A site made largely of β-strands poses a chemical problem for a helical binder. Greasy side chains lie beside polar groups and backbone, and a partner must cover the former without leaving the latter short of hydrogen bonds. Here the target is a secretion system C-terminal sorting domain-containing protein from an unclassified Mangrovimonas, possibly just one domain of it.

Target sequence: MENNQIDLAKITYSKFSKELKVKASQGTNLKNVSVYNVLGQRILNKTRLNSNETSLIFSRVENQSYVVVIESSEGVFSKIIALNNL

Starting design, a 94-residue minibinder: SKAAERAARRAKRARELIRELARLRAELTPGVDADKLRRAMQAFKKDNAATYTDANFEEKKEELRKLFEKNKLPLSPAQVDLVMRVFRAIFKSN

Predicted starting complex, target first:
């Protein structure tokens, strides 16, 4: 098991605000955040970032895994998150 | 350095996953009911994530093929393999 989520970025989702929040580790800036569903469709994309954190509006969450691809000042990585619509 | 090597491996894995996802989208658009496929894939993940290992990849792939056949999803053997490789990446992230 890789500990990438804790070391590189924290990703949380608020059902109340419908925001997917991405916060990189201290000293790291986000450049691009993309979210894909299991069919490979890119459902969210926020580009040209230059900040430690960002939020994306994600209103139509379904009970499934999503692939989050993050480009940062420290490189590109991905995280798999499990979300639900409850 | 070891930190640079870890970053390179993460980038390589992310790039491969992006490539597999892009290929899946490109190869599945014509003739396949996307909503039905998505629902079948969600069911497969739910039923198989806890039991998946690399040792049972081919067994799980056959189960995936049967699920698609049951749901009248006409995916080719190459497309089934592609979906299964995406699931492998998903399952190993947990």
């Amino acid at each position: 098991m890789e500990n990438n989520q804790i070391d590189l970025a924290k990703i949380t989702y608020s059902k109340f605000s419908k925001e997917l929040k991405v916060k990189a580790s201290q000293g790291t800036n986000l450049k691009n955040v993309s979210v894909y569903n299991v069919l490979g469709q890119r459902i969210l994309n926020k580009t040209r970032l230059n900040s430690n954190e960002t939020s994306l509006i994600f209103s139509r969450v379904e009970n499934q895994s999503y692939v989050v691809v993050i480009e940062s000042s420290e490189g590109v990585f991905s995280k798999i998150i499990a979300l639900n619509n409850l | 350095s070891k930190a640079a090597e870890r970053a390179a491996r993460r980038a390589k894995r992310a790039r491969e996953l992006i490539r597999e996802l892009a290929r899946l989208r490109a190869e599945l658009t014509p003739g396949v009911d996307a909503d039905k496929l998505r629902r079948a894939m969600q069911a497969f993940k739910k039923d198989n994530a806890a039991t998946y290992t690399d040792a049972n990849f081919e067994e799980k792939k056959e189960e995936l093929r049967k699920l698609f056949e049951k749901n009248k999803l006409p995916l080719s053997p190459a497309q089934v393999d592609l979906v299964m490789r995406v699931f492998r990446a998903i399952f190993k992230s947990n």

Every structure and binding effect here is computed rather than measured. Each variant makes substitutions in the incumbent, the best binder so far, and is compared with it.

## Variant 1

Problem: Is the M41→A, S93→H variant predicted to outperform the starting design at binding?

Solution: No, it is predicted to underperform, and it has no reliable pose. M41 in helix 2 packs against target V38, while S93 in helix 4 only grazes target I80. Alanine may leave a gap, but histidine could share the blame.

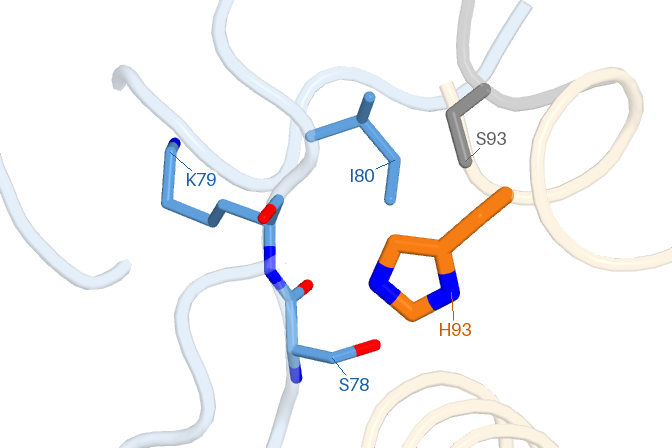
S93→H near target S78, K79 and I80, laid onto the earlier pose, with the old side chain gray, the new one orange and target residues blue. Here and below, any dashes link polar atoms that lie close in one sampled model; the text counts only contacts that most of the models share.

## Variant 2

Problem: Could A14→N with Q42→M boost predicted affinity?

Solution: No, it likely reduces binding sharply. A14 in helix 1 sits against target V76 and F77, and Q42 in helix 2 against target Q64. Asparagine may crowd the first spot, and methionine removes an amide from the second, but no dependable pose emerges to check either idea.

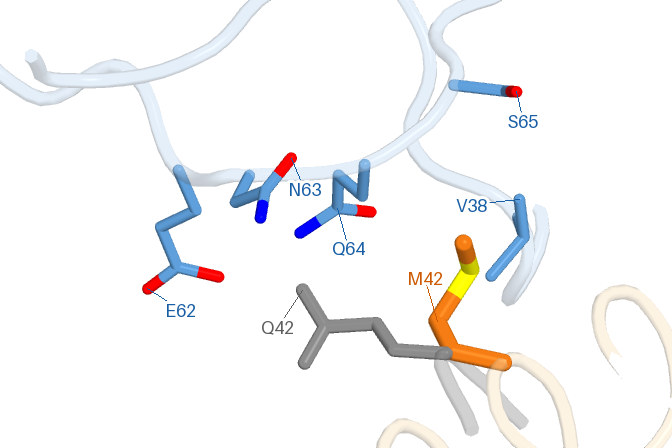
Q42→M near target V38, E62, N63, Q64 and S65.

## Variant 3

Problem: Should we expect M41→L, S93→F and N94→M to boost binding?

Solution: No, expect a decline, with the placement uncertain. Leucine keeps position 41 greasy but changes its shape against target V38, while the other substitutions add hydrophobic bulk to a tail that scarcely meets the target. Their effects cannot be separated.

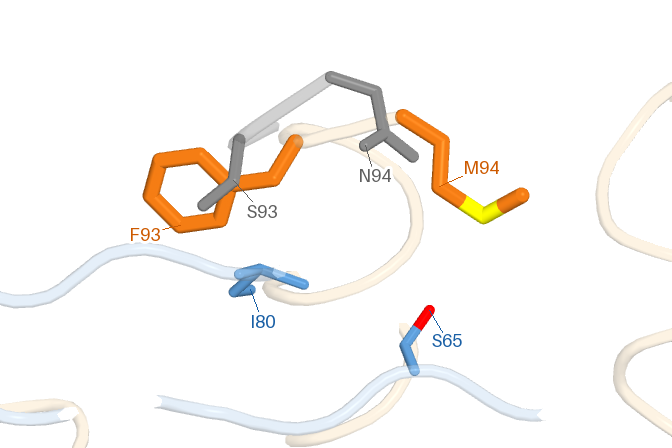
N94→M and S93→F near target S65 and I80.

## Variant 4

Problem: Does R10→H, L24→F, N94→Q outperform the incumbent in predicted binding?

Solution: No, it falls far behind in the prediction and finds no convincing pose. In helix 1, R10 lies against target L8 and F77, and L24 against target L39. Rigid rings may fit these spots poorly. Position 94 has no steady contact to lose.

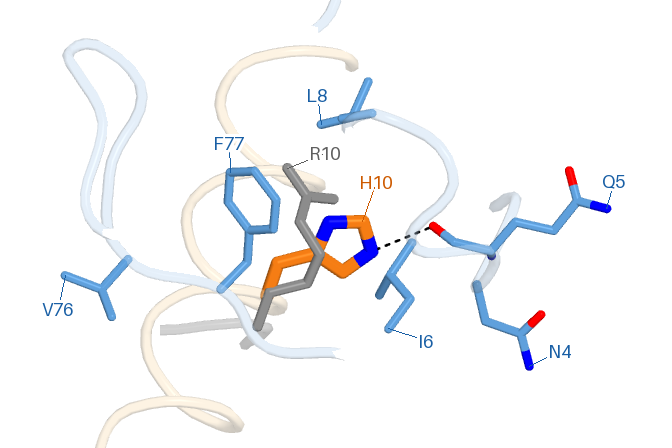
R10→H near target N4, Q5, I6, L8, V76 and F77.

## Variant 5

Problem: Could L21→V raise the modelled affinity?

Solution: No, it likely weakens binding greatly, leaving no trustworthy pose. L21 in helix 1 reaches target Y36, G40 and V67. Valine is also hydrophobic, but it is shorter and less suited to a helix, so leucine's reach and shape probably matter.

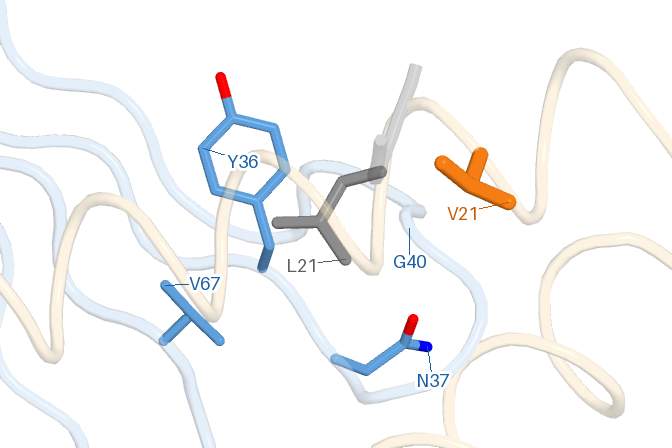
L21→V near target Y36, N37, G40 and V67, laid onto the earlier pose.

## Variant 6

Problem: Should we expect A34→E to strengthen binding?

Solution: Yes, a large boost is likely. A34 in helix 2 only brushes target L39, whereas glutamate packs against it, and binder L28 joins in. No new salt bridge appears, so the gain may come from glutamate's carbon stem helping to enclose the leucine. This variant becomes the incumbent.

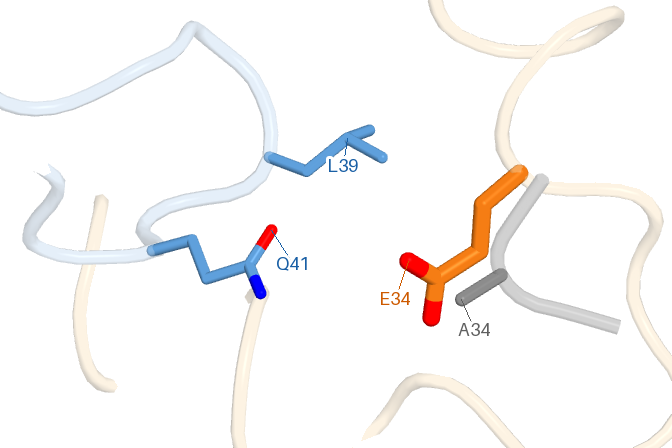
A34→E near target L39 and Q41.

## Variant 7

Problem: Is I18→M, V86→A, I90→Q predicted to outbind the incumbent?

Solution: No, it is predicted to do far worse, and its pose is unresolved. I18 in helix 1 covers target V69. In helix 4, V86 skims target V38, and I90 covers target V67 and I80. Polar glutamine seems a poor match for that greasy pair, though all three substitutions could contribute.

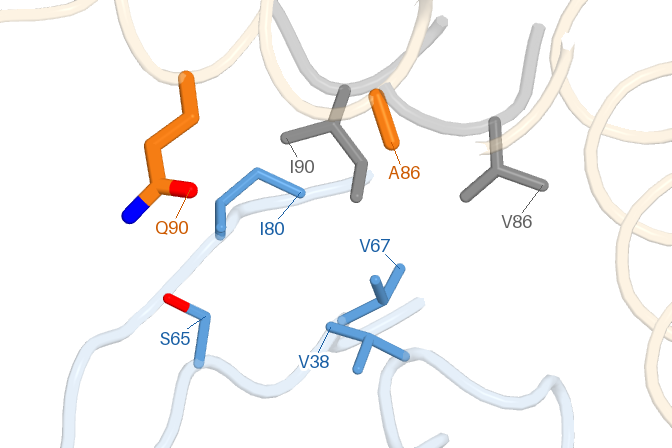
I90→Q and V86→A near target V38, S65, V67 and I80, laid onto the earlier pose.

## Variant 8

Problem: Could A14→S improve predicted affinity?

Solution: No, it likely reduces binding here. Serine keeps alanine's contact with target F77 and hydrogen-bonds to target S78, including its backbone, but stops packing against target V76. Binder R10 also leaves target F77, and binder A11 loses its backbone hydrogen bond to target V76. In this setting, the new bonds apparently fail to repay those losses.

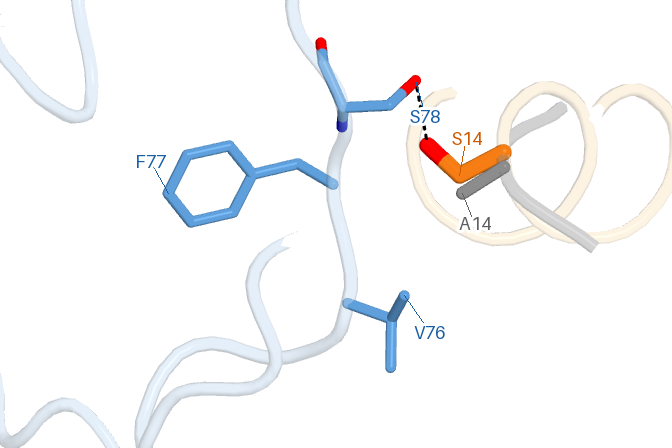
A14→S near target V76, F77 and S78.

## Variant 9

Problem: Should we expect a binding boost from K45→I?

Solution: No, expect essentially no change. K45 in helix 2 packs against and hydrogen-bonds to target S65, while isoleucine only grazes target V38 and S65. Binder Q42 gains packing on target S65, perhaps compensating, and binder L28 leaves target L39. The lysine looks dispensable, but the incumbent stays.

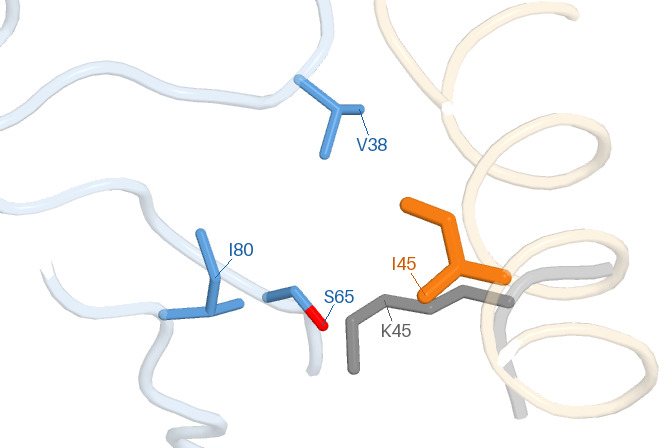
K45→I near target V38, S65 and I80.

## Variant 10

Problem: Does the modelled A11→G, L17→I, R25→Y variant bind better than the incumbent?

Solution: No, it is modelled to bind far worse, in a different pose. All three positions lie in helix 1. Position 11 loses its backbone bond to target V76, and 17 moves from target V67 to S78, K79 and I80. Position 25 trades packing on target G40 for a hydrogen bond to the target's V38 backbone. Glycine and isoleucine may unsettle the helix, but neither is tested alone.

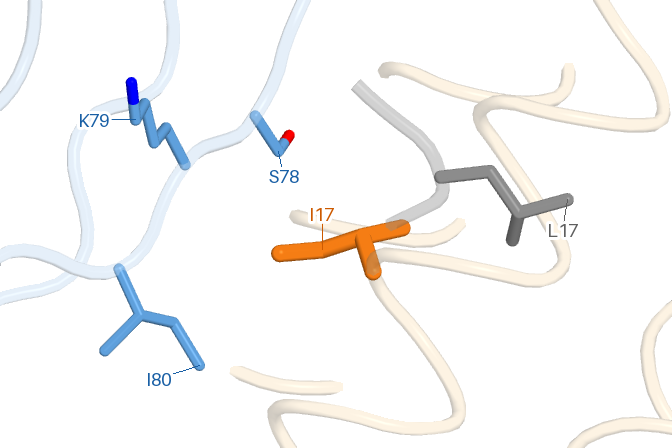
L17→I near target S78, K79 and I80, with the old binder laid onto the new pose.

## Variant 11

Problem: Could K2→P, Q42→N and S93→V boost computed affinity?

Solution: Yes, they likely boost binding. Position 2 makes no steady contact either way. N42 still packs against target Q64 and bonds to the target's S65 backbone, though it drops glutamine's other bond to that serine. V93 adds target K79 to the I80 contact, plausibly offering more nonpolar cover. Binder E34 gains a hydrogen bond to target Q41 and binder R38 meets target N37, while binder L28 eases off target L39. All three substitutions carry forward and share the credit.

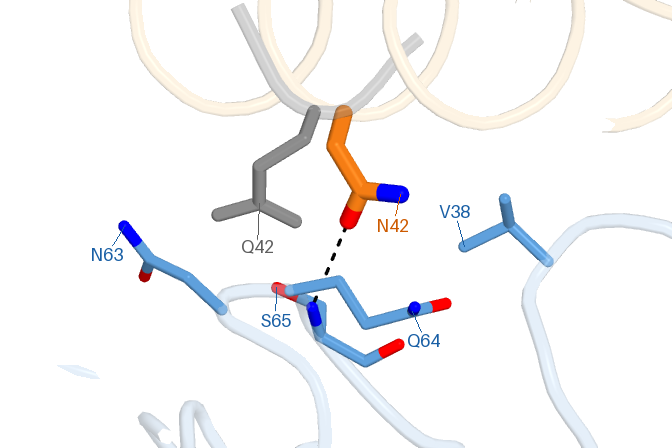
Q42→N near target V38, N63, Q64 and S65.

## Variant 12

Problem: Should we expect R10→F with A14→M to tighten binding?

Solution: No, expect a steep decline, with no settled pose. Greasy side chains might seem apt for target L8, V76 and F77, which the old residues cover. However, methionine may overfill alanine's space, and phenylalanine lacks arginine's flexibility and charge.

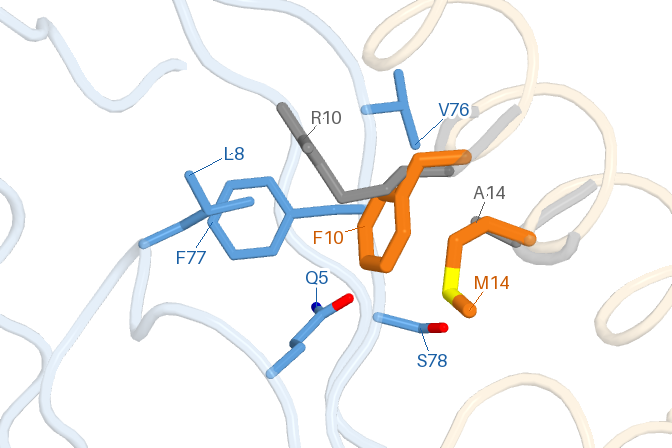
R10→F and A14→M near target Q5, L8, V76, F77 and S78, laid onto the earlier pose.

## Variant 13

Problem: Is L28→F with I90→E predicted to outperform the incumbent?

Solution: No, it is predicted to underperform badly. Loop position 28 loses its faint touch on target L39. E90 retains isoleucine's contact with target I80 and adds V67, but a carboxylate against hydrocarbon is probably costly to strip of water. Binder R38 shifts from target N37 and Q64 to V38, and binder K45 stops packing on target S65. Either substitution could be responsible.

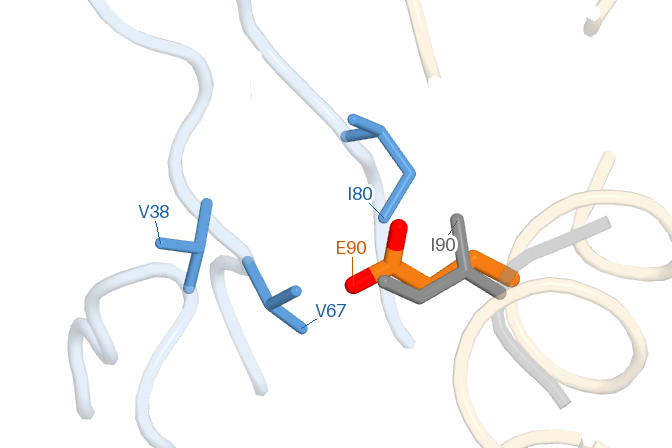
I90→E near target V38, V67 and I80.

## Variant 14

Problem: Could L17→E, L24→M and L28→F raise predicted affinity?

Solution: No, they likely cut binding heavily, and no credible pose results. L17 covers target V67, an unpromising neighbour for a charge. L24 and, faintly, L28 meet target L39, so reshaping them may also disturb the fit.

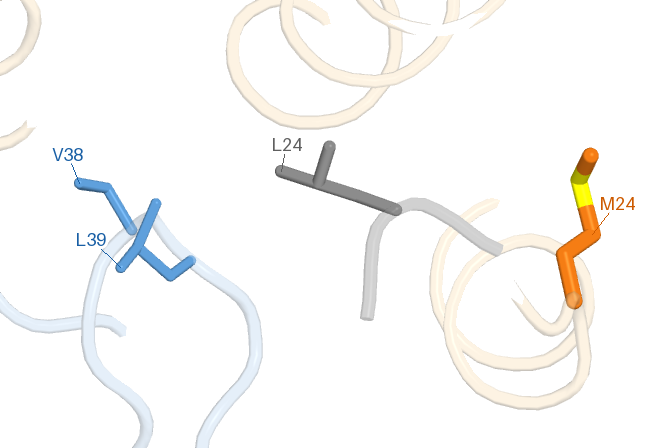
L24→M near target V38 and L39, laid onto the earlier pose.

## Variant 15

Problem: Should we expect stronger binding from L21→R, M41→E and V93→R?

Solution: No, expect a large drop and an uncertain placement. L21 covers target Y36, G40 and V67, M41 covers target V38, and V93 covers target K79 and I80. Putting charges at all three probably spoils this largely nonpolar packing.

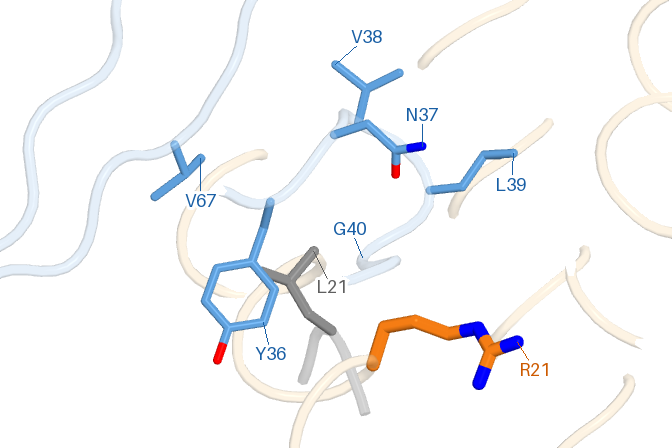
L21→R near target Y36, N37, V38, L39, G40 and V67.

## Variant 16

Problem: Does A14→S with N94→Q outperform the incumbent in predicted binding?

Solution: Yes, it is predicted to outperform, and both substitutions carry forward. This time S14 keeps alanine's packing on target V76 and F77 while hydrogen-bonding to target S78. At the tail, N94 only brushes target Q5 and S78, whereas the longer Q94 packs against target I80. Since serine alone hurt in variant 8, the gain may come from glutamine, the pairing or the changed background.

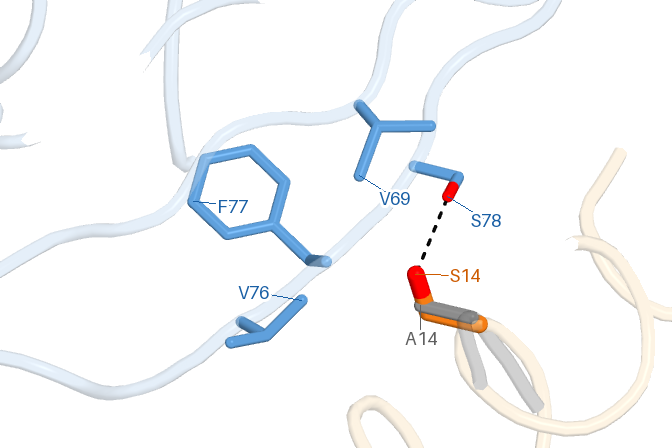
A14→S near target V69, V76, F77 and S78.

## Variant 17

Problem: Could A11→M, L24→I and N42→Y boost modelled affinity?

Solution: No, they likely reduce binding greatly. Position 11 swaps a faint touch on target V76 for packing on G75, and 24 stays on target L39. Y42 packs against target N63 and Q64 but loses asparagine's bond to the target's S65 backbone. Binder S14 and L21 gain contacts, while binder R38 and V93 lose some. The missing hydrogen bond may matter, but the contacts do not clearly explain so large a fall.

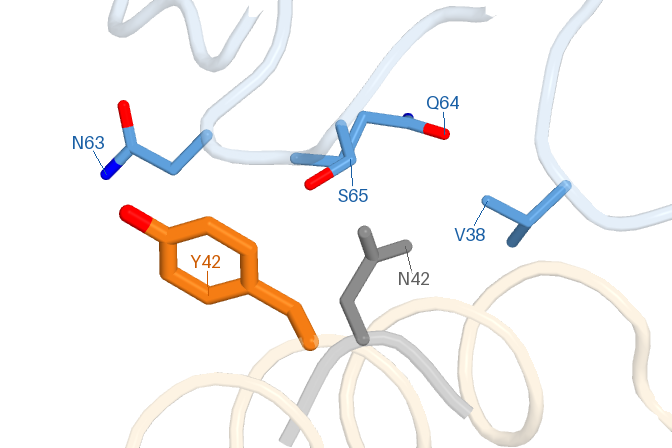
N42→Y near target V38, N63, Q64 and S65.

## Variant 18

Problem: Should we expect V86→W to boost binding?

Solution: No, expect a decline. Valine hardly reaches target V38, whereas tryptophan hydrogen-bonds to its backbone and packs against target V67. Although binder S14, I18 and R25 also gain contacts, binder L17 and L21 lose target V67, and binder E34 stops packing on target L39. The large ring seems to displace better packing than it supplies.

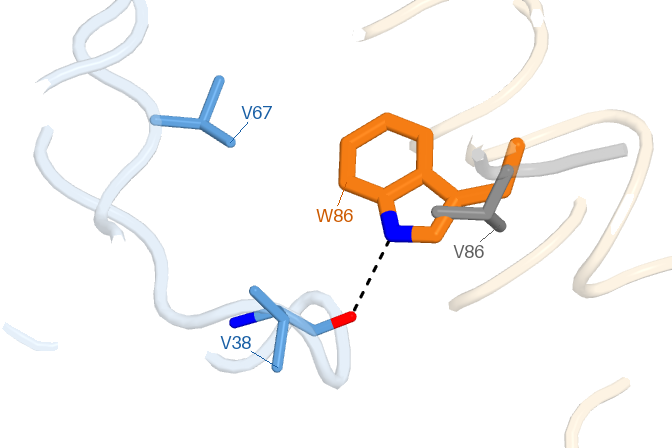
V86→W near target V38 and V67.

## Variant 19

Problem: Is L28→E predicted to bind better than the incumbent?

Solution: No, it is predicted to bind far worse, with no reliable pose. L28 makes only slight contact with target L39, which does not explain the drop. Leucine may support the binder's own loop, or a charge may be unwelcome here.

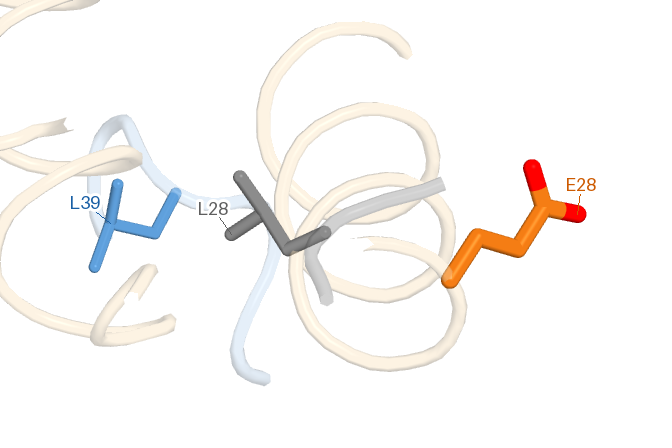
L28→E near target L39, laid onto the earlier pose.

## The resulting design

The best design is variant 16, which carries K2→P, A14→S, A34→E, Q42→N, S93→V and N94→Q. It is predicted to bind far better than the start, through a confidently modelled interface.

Final sequence: SPAAERAARRAKRSRELIRELARLRAELTPGVDEDKLRRAMNAFKKDNAATYTDANFEEKKEELRKLFEKNKLPLSPAQVDLVMRVFRAIFKVQ

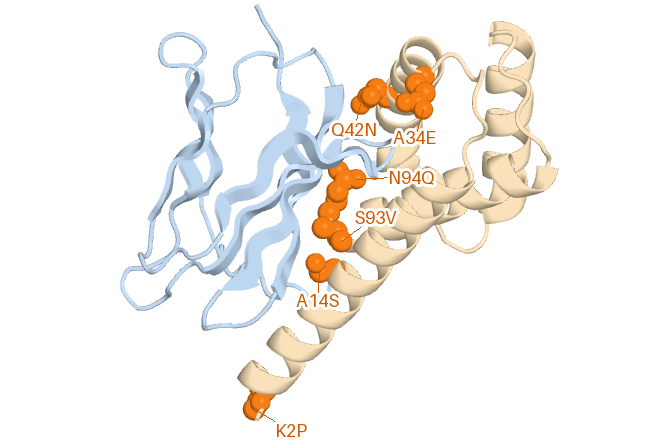
The final complex, with the target pale blue, the binder pale orange and side chains that differ from the start as orange spheres.

## What this target wants

The predictions favor closely fitted hydrophobic side chains at the heart of the interface. Binder L21 covers target Y36, G40 and V67, supported by binder L17 on target V67, I18 on V69, M41 on V38, and I90 and V93 on I80. Binder L24, L37, R38 and E34 surround target L39, and E34 gives the only gain traced to a single substitution.

Around this core, the predictions favor polar side chains, often ones that also pack. Binder R10 lies on target L8 and F77, and binder Q94 on target I80. Binder R9 and R38 form salt bridges with target E2 and E62, respectively, and binder N42 bonds to the target's S65 backbone. Position 14 seems to need a small residue, with serine's value depending on context, while 45 accepts lysine or isoleucine.

The clearest things to avoid, each tested alone, are valine at 21, glutamate at 28 and tryptophan at 86. Combined substitutions also argue, less firmly, against charged or polar residues at 17, 21, 41 and 90, and against bulk at 14. A new contact seems most useful when the existing packing survives it.